# A nanobody against a Neisseriaceae thermonuclease family protein

An aspartate on one strand of the target, a thermonuclease family protein from Neisseriaceae, stood out in the starting complex, with much of the nanobody's CDR2 loop gathered around it. All structures and outcomes here came from computation, and none was measured experimentally.

Target sequence: MWRYVLAIFWLCAYFSAPATAAPSGSLKDTRLNCRVVGISDGDTITCLAAATPHRIRLAGIDAPESKQAYGRRAKQALSQYIYRRNVYIRISDTDRYGRLVGTVYLDGSDINRQMIAAGWAWAYRRYAGADYINAEATARRQKRGLWQDANPVYPQDFRHQRPE

Starting nanobody: EVQLVESGGGLVQPGGSLRLSCTTSTSFGRVIRQGWYRQAPGKQRELVASISLGGNTYYADSMKGRFTISRDNARNTVFLEMNNLTTEDTAVYYCNARVLLGYVTIDDYWGQGTQVTVSS

Co-folded model of the target and the binder:
């Protein structure tokens, strides 16, 4: 009476379908594929798409100005991450100077966030989401990059204190 | 493939108002900026106003306070409300759209223009 246990294990395998592109443009599917050919500072790059260079402002972050403390280091960090790499830009806006404003992705990684997480940029709180604000808070606690300075100056405050 | 259709031009008296509209149609493109330019006889084409993907507006200095750009994203339609018109506003007004195609190409597209004439 004890030798007919057919254990039918139903494997509820949730197959993760391979990530497919969204079928429509109802989401923000404004992506530019390009190769990074220049780094101007810690939040501004030049990216070459179909032989046309585009200036990209990294959305949601504010890096030290080139003449500001940590400005060169922020530029160097961004260059080490993405210079000469193929990336895509999720375009969120354009600015009055003709720059594209967007998020840089390399191999699925958000480079804008990485700049904050490594301590090379502030989350630009007016436009940044909670993920960026939290990444900054962690970088501050761990004294990463510019957070080794006891009194780092916000780039907006630096701009207002110096004639340009 | 990318078509811009302008309307709303015409003849108006000094101090009058006009509303221009422009619809961009594209099967595969993403409109990332729209604007209005104008060209008076013997003059260079100049920016009047533009509106970005995020809804930020820019006006040439001489148009501030008199002209308003707006858009209806659902229809890819941009509008220019022109108030307090003077004879110096007489020009052909061109719609512009900057369009991303195929994830690699960003180009500007232009309408054929609509005449605005300010005359008594």
């Amino acid at each position: 009476m004890w030798r007919y246990v057919l254990a039918i294990f139903w494997l509820c395998a949730y197959f993760s379908a391979p990530a497919t592109a969204a079928p429509s443009g109802s989401l923000k599917d404004t992506r530019l594929n390009c190769r990074v050919v220049g780094i101007s500072d810690g939040d501004t790059i030049t990216c070459l798409a179909a032989a046309t260079p585009h200036r990209i402002r990294l959305a949601g972050i504010d890096a030290p100005e080139s003449k500001q403390a940590y400005g060169r280091r922020a530029k160097q960090a961004l260059s080490q991450y993405i210079y000469r790499r193929n990336v895509y830009i999720r375009i969120s806006d354009t600015d009055r100077y003709g720059r594209l404003v967007g998020t840089v992705y390399l191999d699925g990684s958000d480079i804008n966030r990485q700049m904050i997480a490594a301590g090379w940029a502030w989350a630009y709180r007016r436009y940044a989401g909670a993920d960026y604000i939290n990444a900054e808070a962690t970088a501050r606690r761990q004294k990463r990059g510019l957070w080794q300075d006891a009194n780092p100056v916000y780039p907006q405050d630096f701009r207002h204190q110096r004639p340009e | 493939e990318v078509q811009l259709v302008e309307s709303g031009g015409g003849l108006v008296q000094p101090g009058g108002s006009l509303r221009l509209s422009c619809t961009t149609s594209t099967s595969f493109g993403r409109v990332i900026r729209q604007g209005w330019y104008r060209q008076a006889p013997g003059k260079q084409r100049e920016l009047v106003a533009s509106i970005s993907l995020g809804g930020n507006t820019y006006y040439a200095d001489s148009m501030k306070g008199r002209f308003t750009i707006s858009r209806d994203n659902a229809r890819n339609t941009v509008f220019l409300e022109m108030n307090n018109l003077t004879t110096e506003d007489t020009a052909v007004y061109y719609c512009n759209a900057r369009v991303l195609l195929g994830y690699v190409t960003i180009d500007d597209y232009w309408g054929q223009g609509t005449q605005v004439t300010v005359s008594s």

Residues are numbered sequentially along each chain, without an antibody scheme. The aspartate was the target's Asp93, which hydrogen-bonded to the binder's Ser52 and Asn56 and to its backbone at Leu53 and Gly54. CDR3 lay against the target's Thr30 to Asn33 stretch and nearby side chains. Each round made replacements in the binder, starting from the best design so far, called the parent.

## CDR2 and the Asp93 strand

In round 1, Ser52→Glu with Leu53→Ala in CDR2 was predicted to bind far more weakly. Ser52 had hydrogen-bonded to the target's Asp93, and Leu53 had covered Ile91, Ser92 and Asp93. The variant had no reliable pose, perhaps because glutamate put like charges together while alanine gave up packing surface.

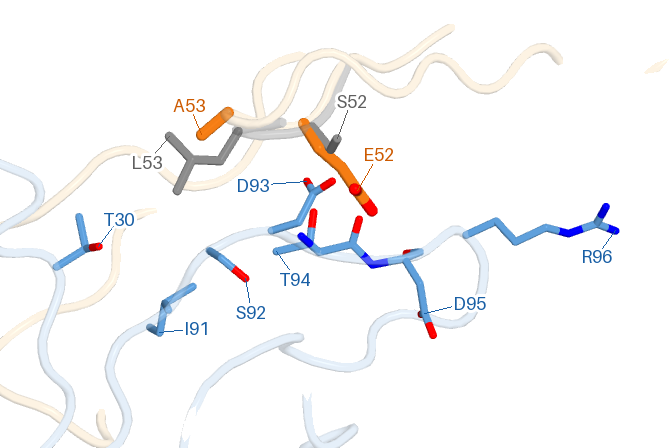
Ser52→Glu and Leu53→Ala near target Ile91 to Arg96, with old side chains gray, new ones orange and target residues blue. These views use one predicted model apiece and draw its polar contacts as dashes; the discussion ignores those that don't recur across predictions.

Round 2 paired Ser52→Thr with Tyr58→Glu, also in CDR2, and was computed to be strongly unfavorable. No dependable pose emerged. Threonine kept a hydroxyl for the target's Asp93 but added a branch. Glutamate, though opposite in charge to the target's Arg96, lacked the ring that had rested against it.

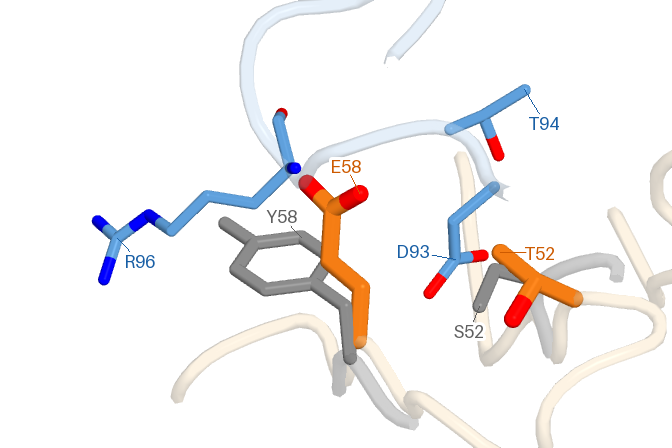
Ser52→Thr and Tyr58→Glu beside target Asp93, Thr94 and Arg96.

Predicted binding was greatly reduced in round 3 by Asn56→Lys in CDR2 and Ile106→Gln in CDR3. Asn56 had hydrogen-bonded to the target's Asp93, and Ile106 had sat against the target's Leu32, His54 and Leu100. The pose became uncertain. Lysine may have lacked the right geometry despite its charge, or glutamine may have been too polar for that patch.

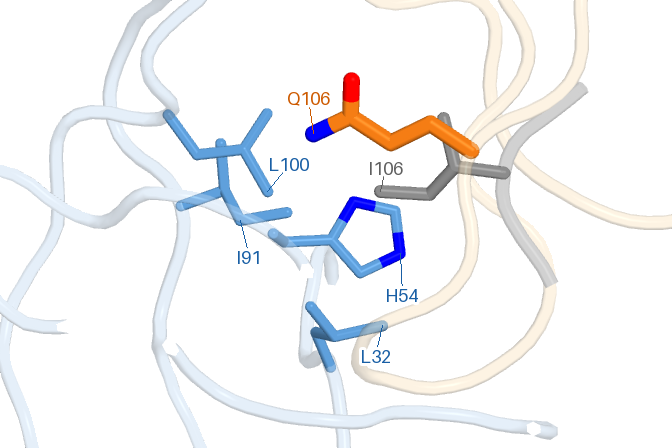
Ile106→Gln against target Leu32, His54, Ile91 and Leu100.

## The Thr30–Arg31 edge

Round 4, Arg30→Asn in CDR1 with Tyr103→Gly in CDR3, was expected to reduce affinity. Arg30 had leaned on the target's Thr30, whereas asparagine only grazed Asp29 and Thr30. Gly103 kept the backbone hydrogen bond to the target's Asn33 but lost the ring's contact with Arg31. Packing lost at either site could explain the result.

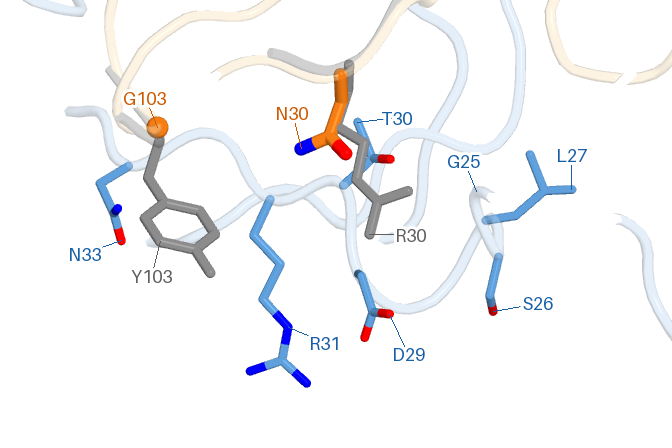
Arg30→Asn and Tyr103→Gly near target Asp29, Thr30, Arg31 and Asn33.

The CDR1 replacements of round 5, Arg30→Asp and Arg33→Leu, were predicted to be very harmful. The parent's arginines had contacted the target's Thr30 and, faintly, Thr94. The variant could not be placed with confidence. Aspartate shortened the side chain and reversed its charge near the target's Asp29, a possible source of repulsion.

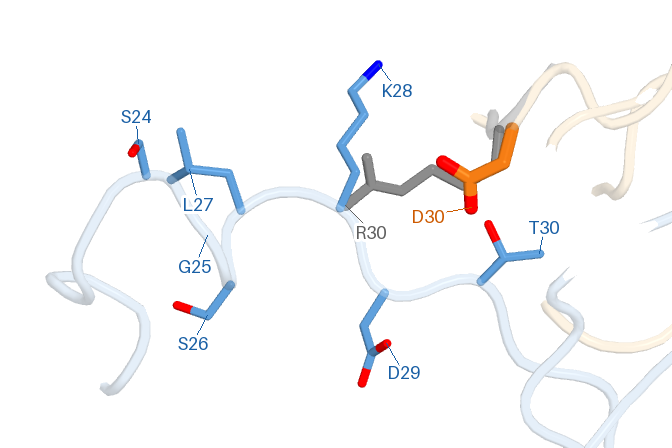
Arg30→Asp near target Lys28, Asp29 and Thr30.

## The CDR2 and CDR3 contact patches

Round 6 combined Gly54→Ser in CDR2 with Ile106→Asn in CDR3 and was predicted to bind much more weakly, with no settled pose. Gly54 had offered its backbone to the target's Asp93, possibly in a conformation that a side chain would strain. Asparagine put a polar group where isoleucine had met the target's Leu32 and Leu100.

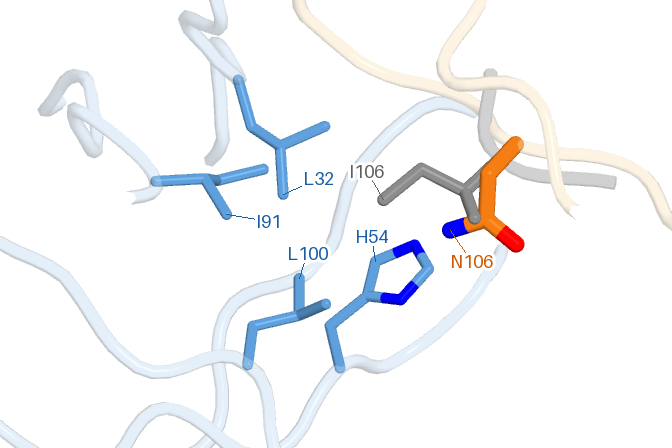
Ile106→Asn beside target Leu32, His54 and Leu100.

Leu53→Tyr and Tyr58→Trp, in round 7, were computed to be highly unfavorable. Both enlarged CDR2 side chains, one over the target's Ile91 to Asp93 and the other against Arg96. The tyrosine hydroxyl or the bulky indole may have fitted poorly, but without a trustworthy pose the cause stayed open.

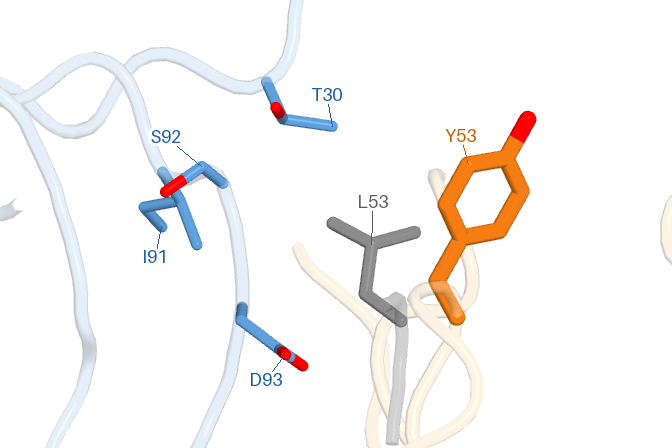
Leu53→Tyr near target Thr30, Ile91, Ser92 and Asp93.

In round 8, Tyr58→Met with Tyr103→Lys was expected to reduce affinity sharply. The two rings had lain against the target's Arg96 and Arg31, respectively, and the pose was unreliable without them. Aromatic faces suit arginine, whereas methionine offers no flat surface and lysine brings a like charge.

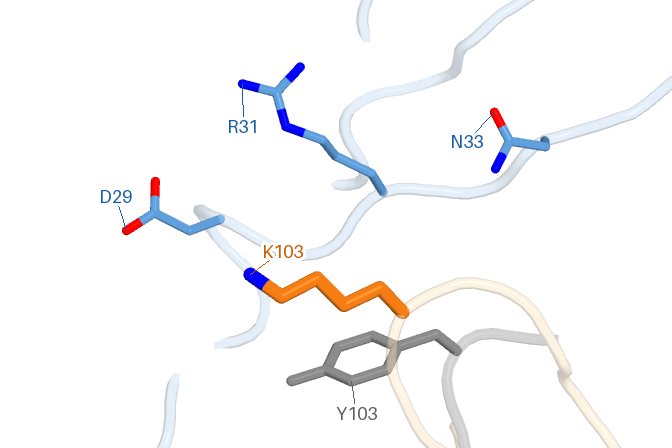
Tyr103→Lys beside target Asp29, Arg31 and Asn33.

Round 9 made Ser52→Thr and Gly54→Ile, and predicted binding was severely reduced. Both parent residues had hydrogen-bonded to the target's Asp93. The model found no convincing pose, plausibly because branched side chains crowded the CDR2 turn.

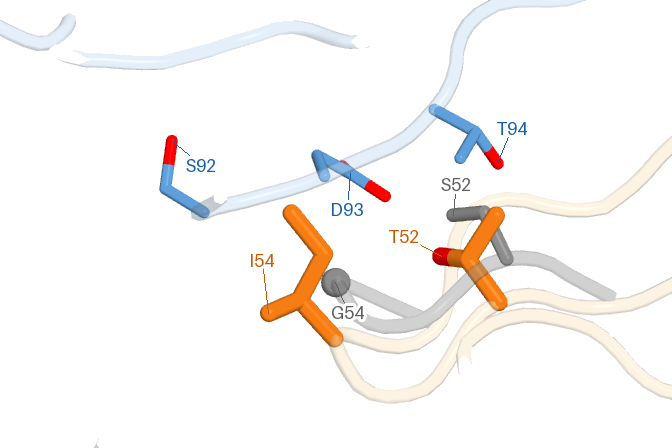
Ser52→Thr and Gly54→Ile near target Ser92, Asp93 and Thr94.

The CDR3 pair Leu100→Phe and Tyr103→Ser, in round 10, was predicted to be very harmful. The binder's Leu100 had packed against the target's Thr30 and Arg31, and Tyr103 against Arg31. The pose was again uncertain, and added bulk at one site could not be separated from the missing ring at the other.

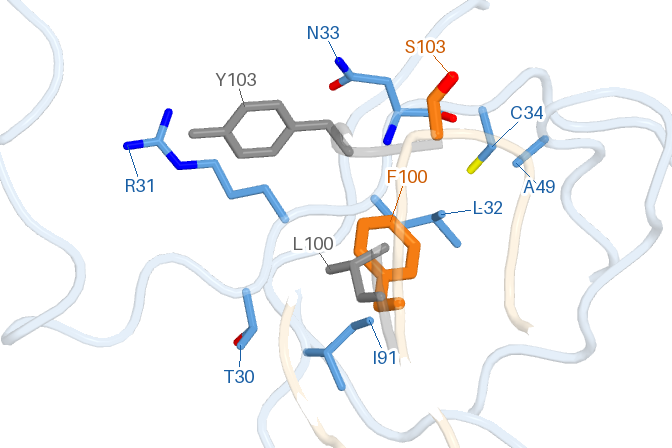
Leu100→Phe and Tyr103→Ser along target Thr30 to Asn33.

## Around Thr94 and Ala50

Round 11, Arg33→Trp in CDR1 with Val104→Thr in CDR3, was expected to enhance affinity, and this variant became the parent. The pose shifted. Tryptophan only brushed the target's Thr94, as arginine had. Valine had packed against the target's Ala50, while the similarly shaped but polar threonine lightly touched Leu32, Asn33, Ala49 and Ala50. These faint contacts did not explain the gain.

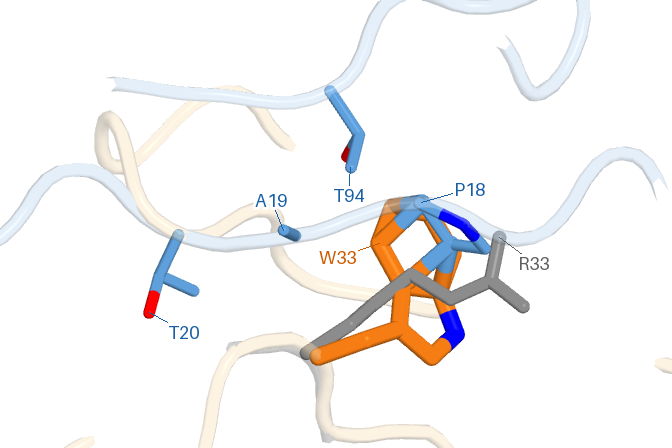
Arg33→Trp with target Pro18, Ala19, Thr20 and Thr94.

With Leu53→Gly and Gly54→Ala, round 12 was predicted to bind far more weakly than the new parent. In a shifted pose, Gly53 had no stable contact and Ala54 merely skimmed the target's Ser92. Leucine's packing on Ile91 to Asp93 was gone, as were both backbone hydrogen bonds to Asp93, suggesting that the tip of CDR2 had been an anchor.

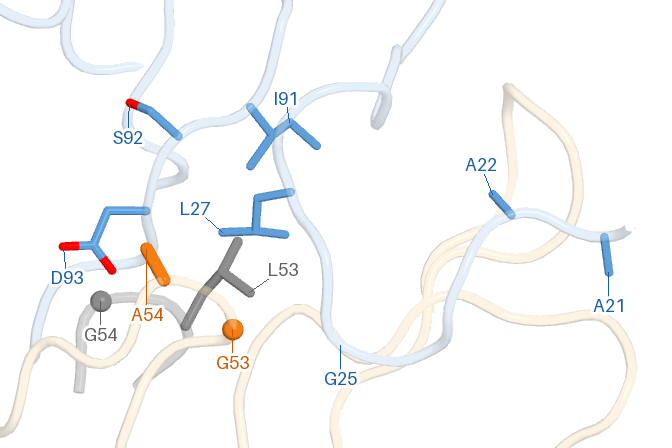
Leu53→Gly and Gly54→Ala with target Ile91, Ser92 and Asp93.

Predicted binding was essentially unchanged by Ser52→Gly and Tyr103→His in round 13, and the parent was retained. The pose moved, and glycine lost the hydrogen bond to the target's Asp93, only grazing it and Thr94. Histidine gave up tyrosine's packing on the target's Asn33 but kept the backbone bond to it. It also still lay against Arg31 and added a hydrogen bond to that residue's backbone. Either both replacements were harmless or their effects canceled.

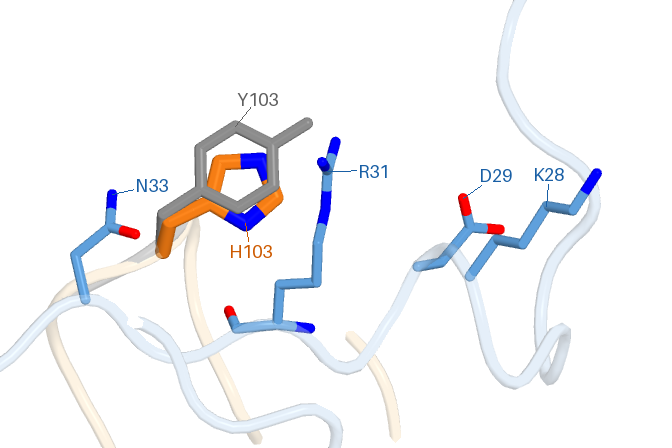
Tyr103→His beside target Asp29, Arg31 and Asn33.

## The Leu32 patch and the Ile91–Gly98 segment

Round 14 introduced Tyr58→Asp and Ile106→Ser, which were computed to be strongly unfavorable. No firm pose was found. These short polar side chains probably could not replace the ring on the target's Arg96 or the hydrocarbon against its Leu32, His54 and Leu100.

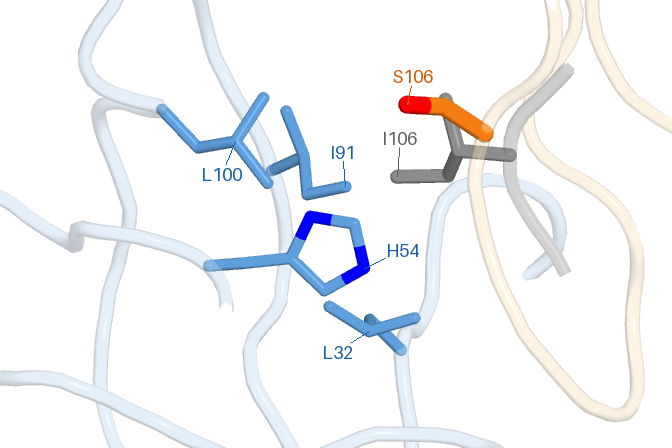
Ile106→Ser near target Leu32, His54 and Leu100.

Ile32→His in CDR1 and Thr104→Tyr in CDR3, in round 15, were expected to reduce affinity greatly. Ile32 had only just reached the target's Leu100, and Thr104 had made light contacts around Ala49 and Ala50. The variant had no credible pose, so light contact did not necessarily mean room for a ring.

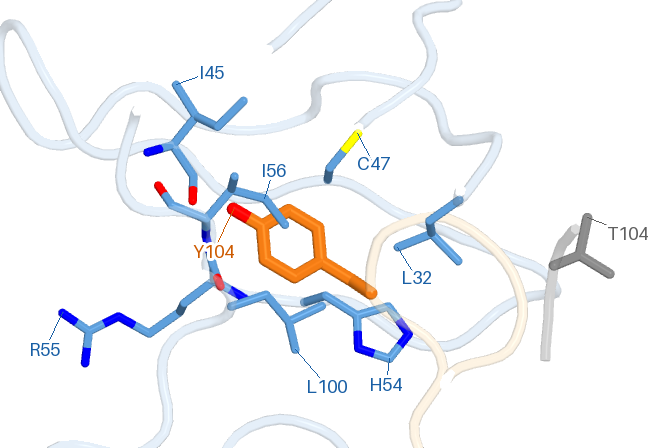
Thr104→Tyr with target Leu32, His54 and Leu100.

In round 16, Ile32→Trp with Leu53→Trp was predicted to bind much more weakly. The parent's side chains had lightly touched the target's Leu100 and covered Ile91 to Asp93, respectively. Two indoles may have been too bulky here, though the pose was too uncertain to show it.

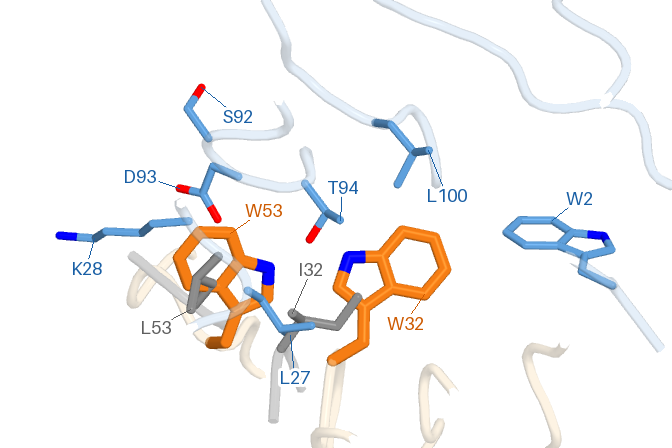
Ile32→Trp and Leu53→Trp near target Ser92, Asp93, Thr94 and Leu100.

Round 17 brought Trp33→His and Leu53→Phe, and predicted binding was greatly improved, making this variant the parent. Where tryptophan had hardly met the target's Thr94, histidine hydrogen-bonded to it and to the backbone of Arg96 and Gly98, and packed against all three and Tyr97. A compact ring that can both donate and accept hydrogen bonds seemed well suited to this loop.

Phenylalanine kept leucine's contacts with the target's Ile91 to Asp93 and also reached Thr30, while its backbone hydrogen bond moved from Asp93 to Thr94. In the shifted pose, the binder's framework Leu47 met the target's Tyr97, Ser50 bonded to the Arg96 backbone, and Ser52 packed against Thr94. Neither replacement was tested alone, so the credit belonged to the pair.

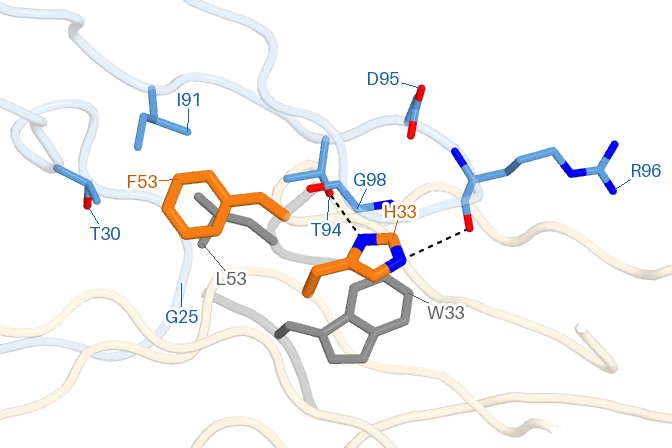
Trp33→His and Leu53→Phe with target Thr30, Ile91, Thr94, Arg96 and Gly98.

Round 18, Ile32→Leu with Ser52→His, was predicted to be very harmful. Ile32 had by now formed a backbone hydrogen bond to the target's Thr94, but leucine packed against Ile91 instead. His52 bonded to Thr94 in place of serine's bond to Asp93. The binder's His33 lost its packing on Thr94, Arg96 and Tyr97, suggesting that the replacements had disturbed the neighboring network.

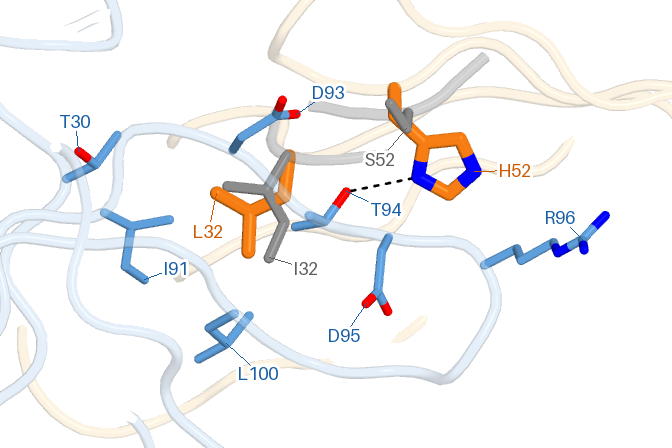
Ile32→Leu and Ser52→His near target Ile91, Asp93, Thr94 and Arg96.

## What the target favored

The best design came from round 17 and carried Arg33→His, Leu53→Phe and Val104→Thr relative to the start. Its interface was confidently modeled, and it was predicted to bind far more tightly than the starting nanobody.

Final nanobody: EVQLVESGGGLVQPGGSLRLSCTTSTSFGRVIHQGWYRQAPGKQRELVASISFGGNTYYADSMKGRFTISRDNARNTVFLEMNNLTTEDTAVYYCNARVLLGYTTIDDYWGQGTQVTVSS

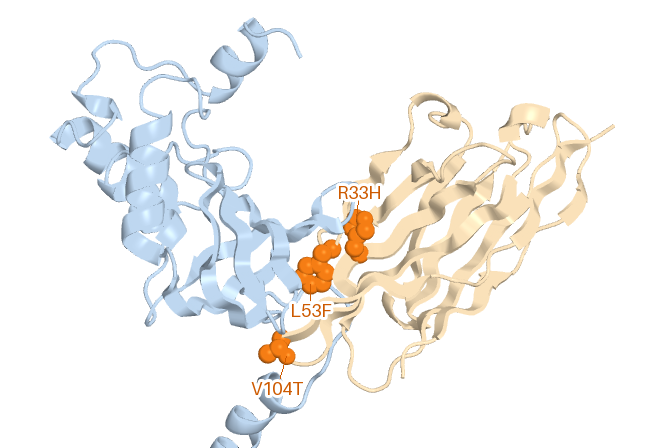
The final complex, with the target pale blue, the binder pale orange and side chains that differ from the start as orange spheres.

Because every round changed two residues, preferences at single positions remained inferences. The predictions favored a binder that engaged the target's Ile91 to Gly98 segment throughout. Binder Ser52, Gly54 and Asn56 bonded to Asp93, Phe53 supplied a nonpolar ring beside Ile91, and His33 provided a small polar ring for the Thr94 to Gly98 turn. Binder Ile32, Leu47, Ser50, Tyr59 and Arg98 added support along that segment.

On the flanks, the predictions favored binder Tyr58 against the target's Arg96, and tyrosine or perhaps histidine at 103 against Arg31. They also favored keeping binder Arg30 and Leu100 on the target's Thr30, and hydrophobic Ile106 on its Leu32, His54 and Leu100.

The replacements to avoid were those in pairs computed to be unfavorable: anything larger than serine at binder position 52, any side chain at 54, and polar residues at 106. The same applied to small residues, tyrosine or tryptophan at 53, non-aromatic residues at 103, tyrosine at 104, and every substitute tried for Arg30, Ile32 or Tyr58.